Designing a nanobody against the putative monooxygenase ydhR

The target is the putative monooxygenase ydhR from Pseudonocardia.

Target sequence: MAAMQTFVITFRLHDMTDDGYRALRDELAPAFAELPGLLATVWLADAATGTFGGVHLFTDTGAADAFAESRLFRTVVLCPHLADLRVQRFTVDETTTRRTQPGIRIVPTGAITLWPTAGTRSG

Starting nanobody, numbered sequentially rather than by an antibody scheme: QVQLQESGGGLVQAGGSLRLSCAASGSRNRFSFMGWYRQAPGKQRELLASIFSSKETEYADSVKDRFTISRDNAKNTVYLQINSLKPEDTAVYYCNSGAPLPDFFMEIYWGQGTQVTVSS

Predicted structure:
Amino acid sequence: MAAMQTFVITFRLHDMTDDGYRALRDELAPAFAELPGLLATVWLADAATGTFGGVHLFTDTGAADAFAESRLFRTVVLCPHLADLRVQRFTVDETTTRRTQPGIRIVPTGAITLWPTAGTRSG
Amino acid sequence: QVQLQESGGGLVQAGGSLRLSCAASGSRNRFSFMGWYRQAPGKQRELLASIFSSKETEYADSVKDRFTISRDNAKNTVYLQINSLKPEDTAVYYCNSGAPLPDFFMEIYWGQGTQVTVSS
């Protein structure tokens, strides 16, 4: 069983412009980068439906639990500009995940590399 | 299905007090947090106070000396005592809550709001 965990957090915006949300992401990104055990964050956007979010990958259950109890998590879930907020948590299937990332290097915020360096390919 | 019901709003003279209630129904799970917010006409919604399952509380600086959040765990109800009210406190007051659901799912629920009007 994989010990790695991921959170999928999705929401819509309330009383916030696209530029306002960009500013919010720029404010939050350093705080996410400082989380112990965060391996990567993938920020999501679907402008057509106005749905946004993030996928946040953690090294183990302990790091995921600490995030769920963190001030950063509290800031996100209490933010008045995030509507219809949903949080899902999954255990990562590490074997399958590793096999589906040939040639892609995830550069985690906070200087943690998820996998060894993968080559760059053209085309 | 979780629903939140605010109550306790109304018309009050400046200097008065109200006690707002936020009751959760449709779920017996403990909440991870509950928050109180307000939105005045022409203004953005602002966070006023929050309470967590750990019983920690946090307050916005603008209200920390006048507002008190508390909870009744048995009833899944959170209260906001609002004292020394000023006309600037006139707003719709909202609560929200986040509670874990089965299968590692959490959803954030909002109430419909309760009007507080402070006359000078």
């Amino acid at each position: 069983m994989a010990a790695m965990q991921t959170f999928v957090i999705t929401f819509r915006l309330h009383d916030m412009t696209d530029d306002g949300y960009r500013a919010l992401r720029d404010e939050l990104a350093p705080a996410f980068a400082e989380l112990p055990g965060l391996l990567a964050t993938v920020w999501l956007a679907d402008a057509a439906t106005g749905t946004f979010g993030g996928v946040h990958l953690f090294t183990d259950t302990g790091a995921a639990d600490a995030f769920a109890e963190s001030r950063l998590f509290r800031t996100v879930v209490l933010c008045p500009h995030l509507a219809d907020l949903r949080v899902q948590r999954f255990t990562v299937d590490e074997t399958t995940t590793r096999r589906t990332q040939p040639g892609i290097r995830i550069v985690p915020t906070g200087a943690i590399t998820l996998w060894p360096t993968a080559g760059t390919r053209s085309g | 299905q979780v629903q939140l019901q605010e109550s306790g709003g109304g018309l009050v003279q400046a200097g008065g007090s109200l006690r707002l209630s936020c009751a959760a129904s449709g779920s017996r799970n403990r909440f991870s947090f509950m928050g109180w917010y307000r939105q005045a006409p022409g203004k953005q919604r602002e966070l006023l106070a929050s309470i967590f399952s750990s019983k920690e509380t946090e307050y916005a600086d603008s209200v920390k000396d006048r507002f008190t959040i508390s909870r009744d765990n048995a009833k899944n109800t959170v209260y906001l005592q609002i004292n020394s009210l000023k006309p600037e406190d006139t707003a719709v007051y909202y609560c929200n809550s986040g509670a874990p659901l089965p299968d590692f799912f959490m959803e954030i629920y909002w109430g419909q709001g309760t009007q507080v009007t402070v006359s000078s």

All structures and effects here come from computer predictions, not measurements.

The first variant carries Ile108Val, in the binder's CDR3 loop, and its predicted hold on the target is much tighter. Both residues rest against target Leu85 and share a backbone hydrogen bond with it, so the local contacts don't explain the gain. Binder Trp110 newly meets target Pro80, which may reflect better seating nearby. This becomes the working design.

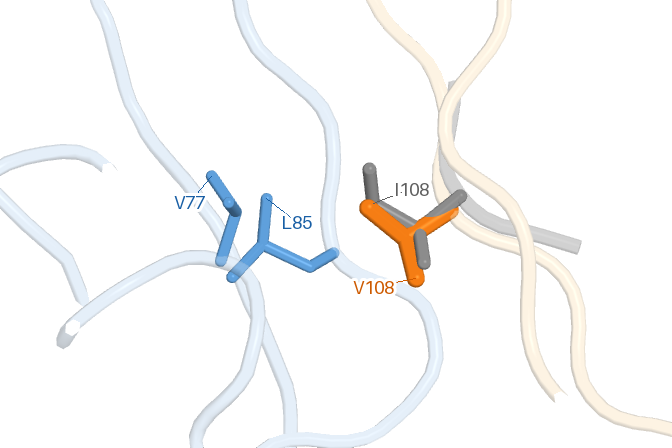
Ile108Val beside target Val77 and Leu85, with the old side chain gray, the new one orange and the target's residues blue. The close-ups each come from a single predicted structure, whose polar contacts are dashed; the discussion ignores those that don't recur across predictions.

Combining Ser50Asp in CDR2 with Phe104Ser and Val108Ile in CDR3 sharply decreases predicted affinity. The replaced residues touch target Leu78, the Arg86 and Gln88 pair, and Leu85, respectively. The variant cannot be placed reliably on the target, so its contacts are unknown. Undoing the helpful Val108 probably contributes, and all three mutations are dropped.

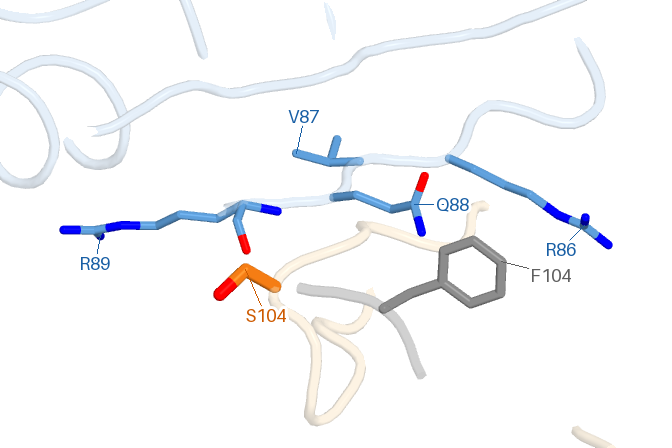
Phe104Ser near target Arg86 through Arg89, with the variant overlaid on the earlier design's pose.

Modelled binding for the CDR3 variant Glu107Gln seems about level with the working design. The binder's salt bridge to target Arg86 becomes a hydrogen bond, while the side chain still lies against that arginine. A negative charge here appears dispensable, but with nothing gained, Glu107 stays.

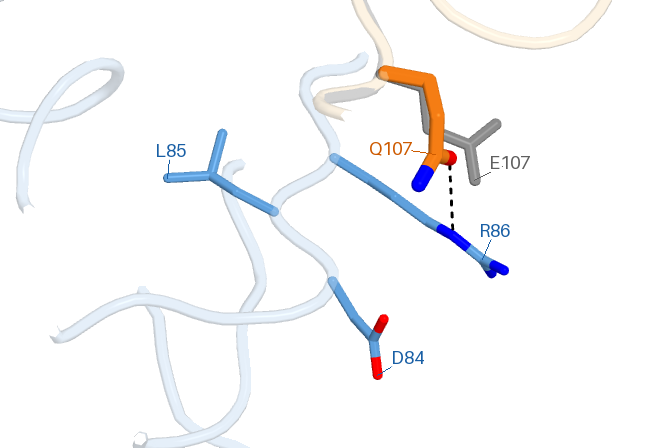
Glu107Gln beside target Asp84, Leu85 and Arg86.

Next come Phe52Trp in CDR2 and Met106Leu in CDR3, and the predicted hold is tighter. Tryptophan covers target Arg74 and Leu78, as phenylalanine does. Leucine keeps methionine's hydrophobic partners, target Phe73, Val77 and Val87, and its backbone hydrogen bond to Val87. The unchanged partners offer no clear explanation, and neither mutation can be credited alone. Both join the working design.

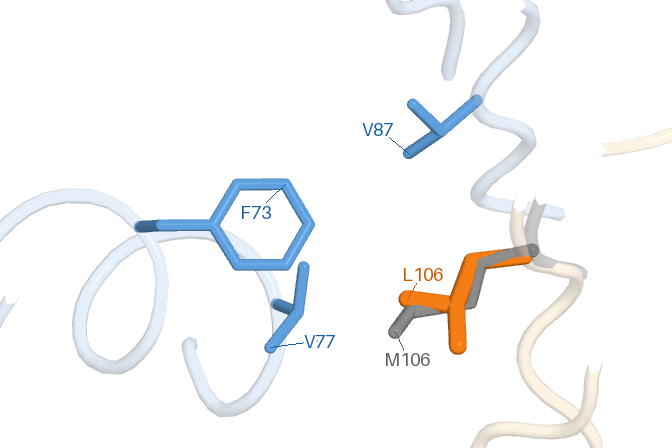
Met106Leu among target Phe73, Val77 and Val87.

Together, Lys55Gly in CDR2 and Glu107Arg in CDR3 increase computed affinity. Binder position 55 has no lasting contact before or after. Arg107 trades the salt bridge with target Arg86 for one with target Asp84, while staying against Arg86 despite their like charges. The backbone of binder Asp103 also gains a hydrogen bond to target Gln88. These gains may outweigh the repulsion, though the glycine could matter too. Both mutations are kept.

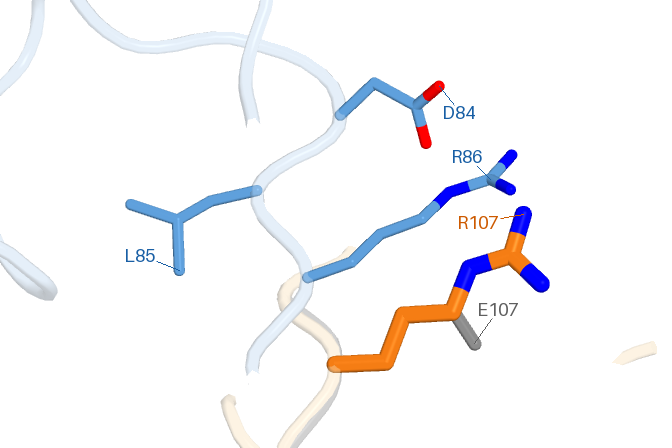
Glu107Arg beside target Asp84, Leu85 and Arg86.

Predicted binding for Phe104Asn is far weaker than for the working design. The binder's phenylalanine lies across Arg86 and Gln88 on a target strand, whereas asparagine only grazes Val87 and Gln88 there. Binder Arg45 also loses its hydrogen bond to the backbone of target Pro80. A broad ring probably covers those long side chains in a way a small amide cannot. Phe104 stays.

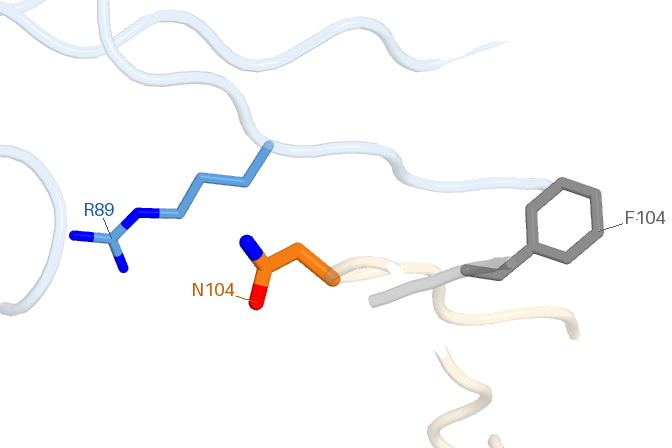
Phe104Asn near target Arg89, with the previous binder overlaid on the new pose.

With Ser50Met, Asp103Asn and Phe104Asn, the expected hold is much looser. Binder position 50 still touches target Leu78, and position 103 keeps its backbone hydrogen bond to target Gln88. Asn104 only skims the target strand, and the bond from binder Arg45 to target Pro80 disappears again. Losing the ring could account for the drop by itself. The variant is set aside.

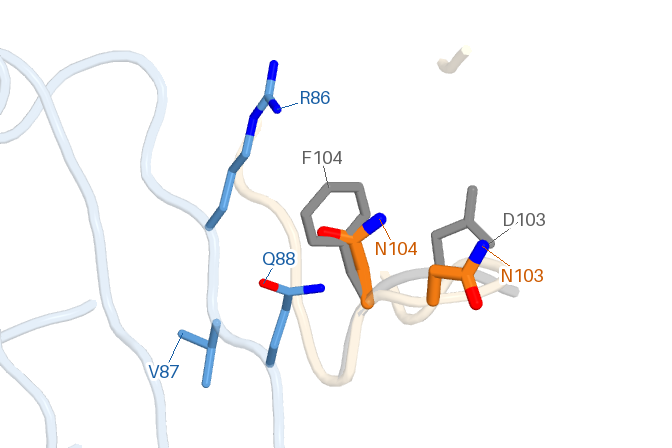
Phe104Asn and Asp103Asn beside target Arg86, Val87 and Gln88.

Pairing Ser54Asp in CDR2 with Phe104Asn greatly decreases modelled affinity. Binder position 54, previously without a stable partner, forms a salt bridge to target Arg74. However, Asn104 makes little contact, and binder Gln39 loses its hydrogen bond to target Asp15. The added charge pair apparently cannot make up for the missing ring, and neither mutation is kept.

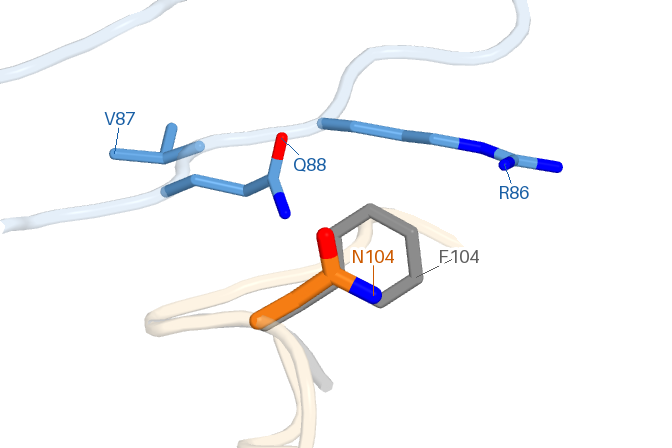
Phe104Asn beside target Arg86, Val87 and Gln88.

A variant with Asn29Tyr in CDR1, Trp52Asp and Val108Met is predicted to bind more strongly than the working design. Binder position 29 makes no consistent contact either way. Asp52 gives up target Leu78 but forms a salt bridge with Arg74 in the same helical stretch. Met108 keeps both interactions with target Leu85, and its longer, flexible side chain also reaches target Val77.

The surrounding contacts shift as well. Binder Phe33 gains target Phe73 and Arg74, and the backbone of binder Ser50 bonds to that arginine. Meanwhile, binder Leu47 and Ser50 leave target Leu78, and binder Glu56 loses its salt bridge to target Arg74. This comparison cannot divide the credit, and all three mutations enter the working design.

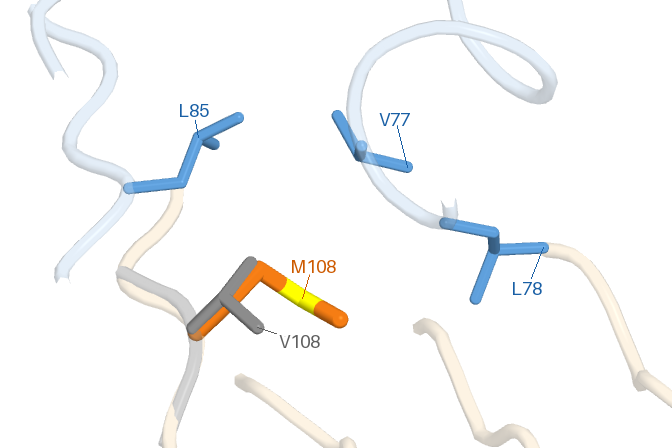
Val108Met beside target Val77, Leu78 and Leu85.

On this new background, Phe104Asn loosens the predicted hold. Close packing against target Arg86 and Gln88 again dwindles to a glancing touch, and binder Arg107 loses its salt bridge with target Asp84. The ring may help steady neighbouring CDR3 residues, and it is retained.

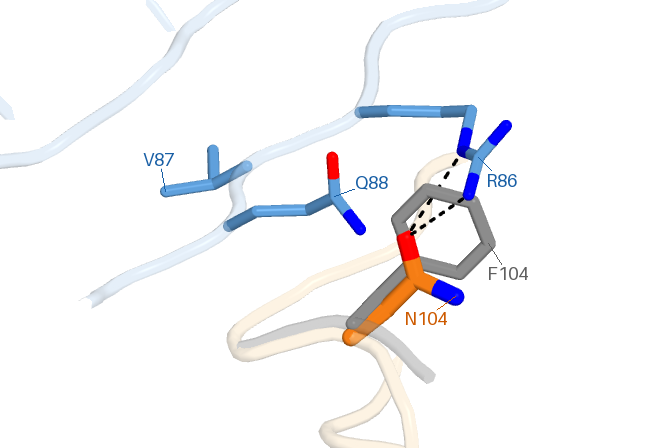
Phe104Asn alongside target Arg86, Val87 and Gln88.

The combination of Asp52Trp, Phe104Asn and Met108Val steeply decreases computed affinity. Trp52 regains target Leu78 but cannot form the salt bridge to target Arg74. Asn104 hardly meets the strand, and Val108 falls short of target Val77. Binder Leu47 and Ser50 return to target Leu78, while binder Phe33 loses target Phe73 and Arg74. Any of the three mutations could contribute, and none is kept.

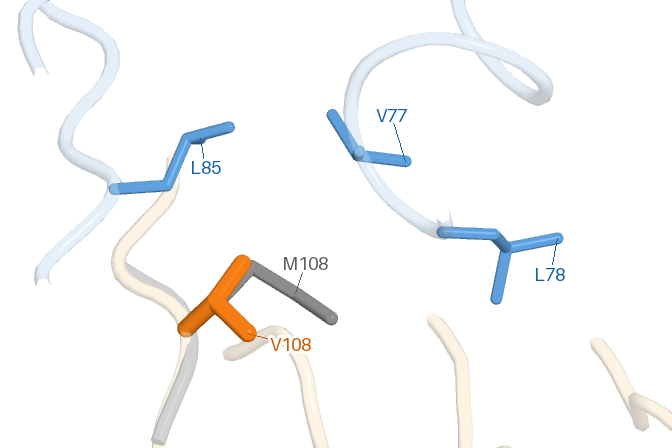
Met108Val beside target Val77, Leu78 and Leu85.

Expected binding for Asp52Trp plus Phe104Asn is far below that of the working design. Binder position 52 again loses its salt bridge to target Arg74, and position 104 most of its contact with target Arg86 and Gln88. Since binder Met108 remains, a large drop does not require its removal. The working design stands.

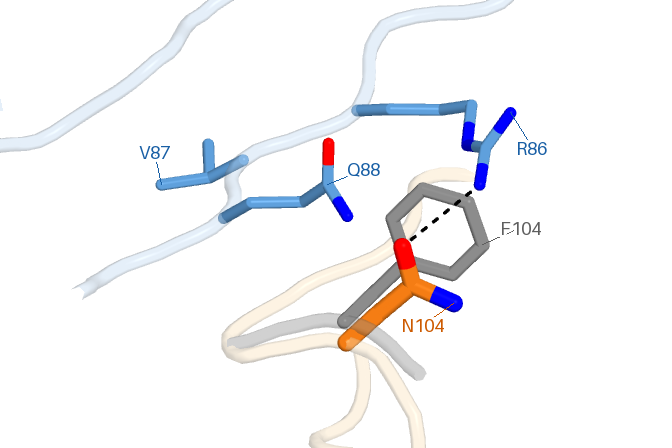
Phe104Asn next to target Arg86, Val87 and Gln88.

With Asp52Phe alone, the modelled hold is looser. The ring touches target Arg74 and Leu78, but the aspartate's salt bridge is gone, as are hydrogen bonds from binder Ser50 and Glu56 to that arginine. Glu56 regains a salt bridge to it, apparently without fully compensating. This suggests that the polar network is worth more than added hydrophobic contact, and Asp52 stays.

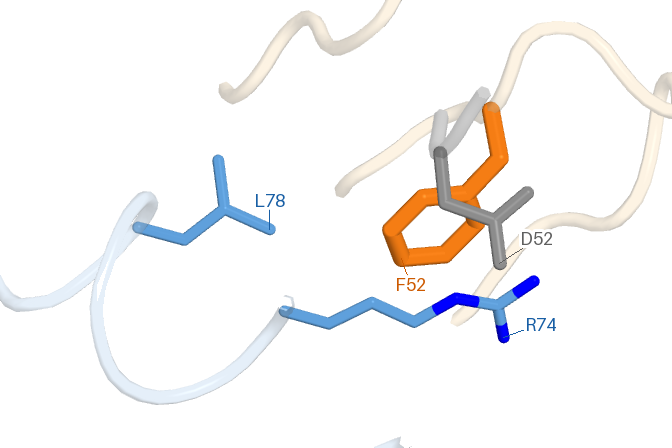
Asp52Phe beside target Arg74 and Leu78.

Introducing Phe31Ile in CDR1 with Asp52Trp and Ser54Asp greatly decreases predicted affinity. Binder positions 31 and 54 have no persistent contacts before or after, so this time Asp54 does not pair with target Arg74. Trp52 spreads over target Phe73, Arg74, Val77 and Leu78, while binder Phe33 loses the first two. The bulky ring may displace a useful neighbour as well as removing a salt bridge. The variant is discarded.

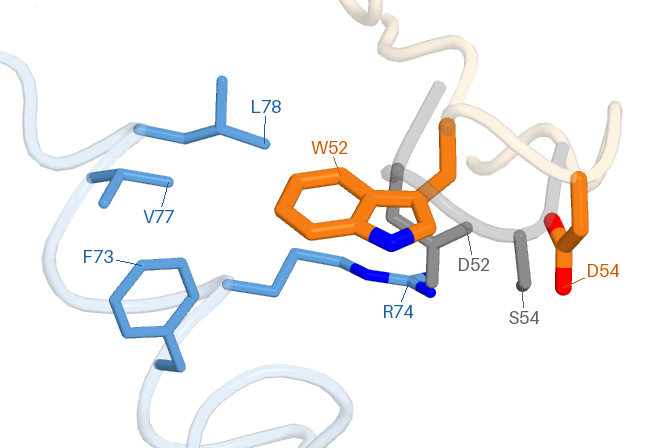
Asp52Trp and Ser54Asp near target Phe73, Arg74, Val77 and Leu78.

Computed binding for Phe104Asn with Phe105Asp, both in CDR3, is weaker than for the working design. Binder Phe105 nestles among target Phe7, Ala68, Phe73, Val87, Gln88 and Arg89, with a backbone hydrogen bond to Val87. Aspartate exchanges all this for a salt bridge to target Arg86, while Asn104 now touches target Arg89 and bonds to its backbone. Binder Leu106, Arg107 and Trp110 lose contacts too. The new polar links seem a poor substitute for aromatic packing, so both phenylalanines stay.

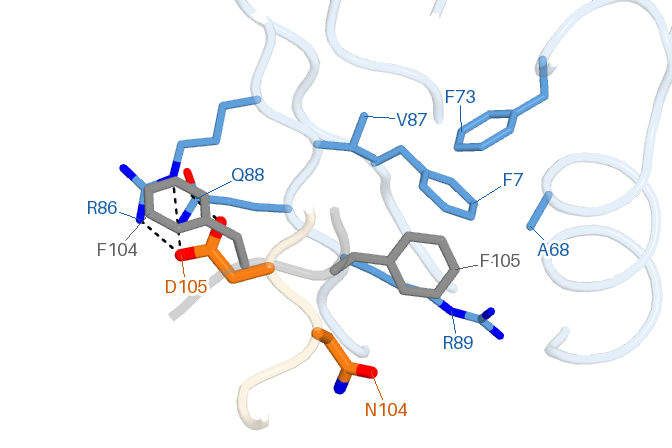
Phe105Asp and Phe104Asn among target Phe7, Ala68, Phe73 and Arg86 through Arg89.

Asp52Trp by itself makes the predicted hold much looser. Binder positions 47, 50 and 52 recover contact with target Leu78. In exchange, target Arg74 loses the salt bridge from position 52, the backbone hydrogen bond from binder Ser50 and its contact with binder Phe33. This mutation alone is thus enough for a large loss in this background, and it is not kept.

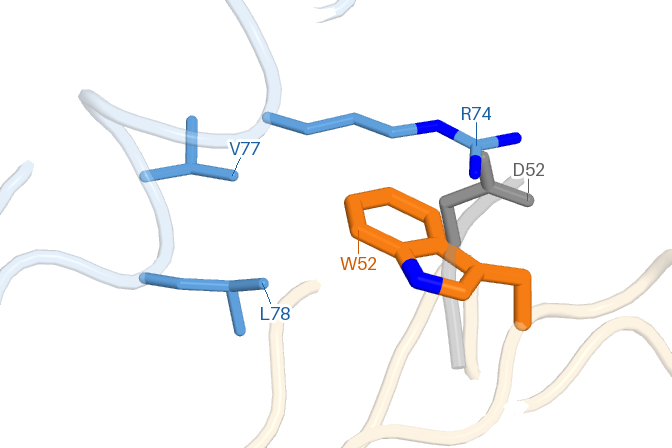
Asp52Trp beside target Arg74, Val77 and Leu78.

The best design overall carries Asn29Tyr, Phe52Asp, Lys55Gly, Met106Leu, Glu107Arg and Ile108Met relative to the start. It is predicted to bind far more strongly than the starting nanobody, and its interface is modelled with confidence.

Final sequence: QVQLQESGGGLVQAGGSLRLSCAASGSRYRFSFMGWYRQAPGKQRELLASIDSSGETEYADSVKDRFTISRDNAKNTVYLQINSLKPEDTAVYYCNSGAPLPDFFLRMYWGQGTQVTVSS

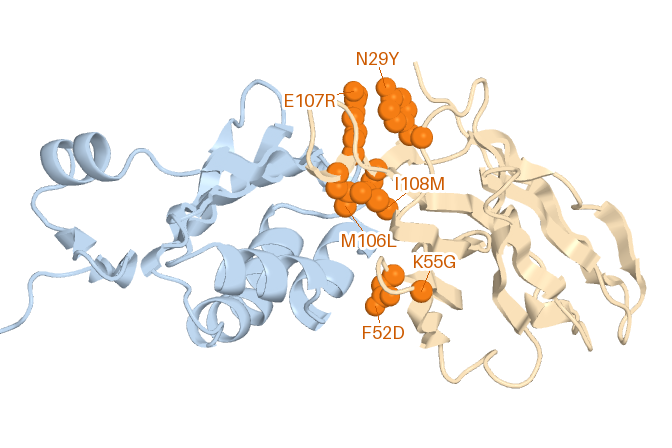
The final complex, with the target pale blue, the binder pale orange and side chains that differ from the start as orange spheres.

The predictions favor a binder whose CDR3 forms backbone hydrogen bonds with target Leu85 and Val87 and surrounds them with hydrophobic side chains. Binder Phe104 has the most direct support, while the case for Phe105 rests on its extensive contacts and a paired mutation. Leucine fits at 106. At 108, valine clearly beats isoleucine, and methionine reaches further, although its benefit is never isolated. Position 107 does not need a negative charge and accommodates an arginine that pairs with target Asp84.

On the target's helical side, the predictions favor a small acidic residue at binder position 52, engaging target Arg74 alongside binder Phe33, Ser50, Glu56 and Glu58. The binder's framework residues Tyr37, Arg45 and Trp110 add contacts around target Pro80, though no mutation tests them. The changes to avoid are small polar replacements for the CDR3 phenylalanines and, once the network around target Arg74 is in place, an aromatic residue at binder position 52, especially tryptophan.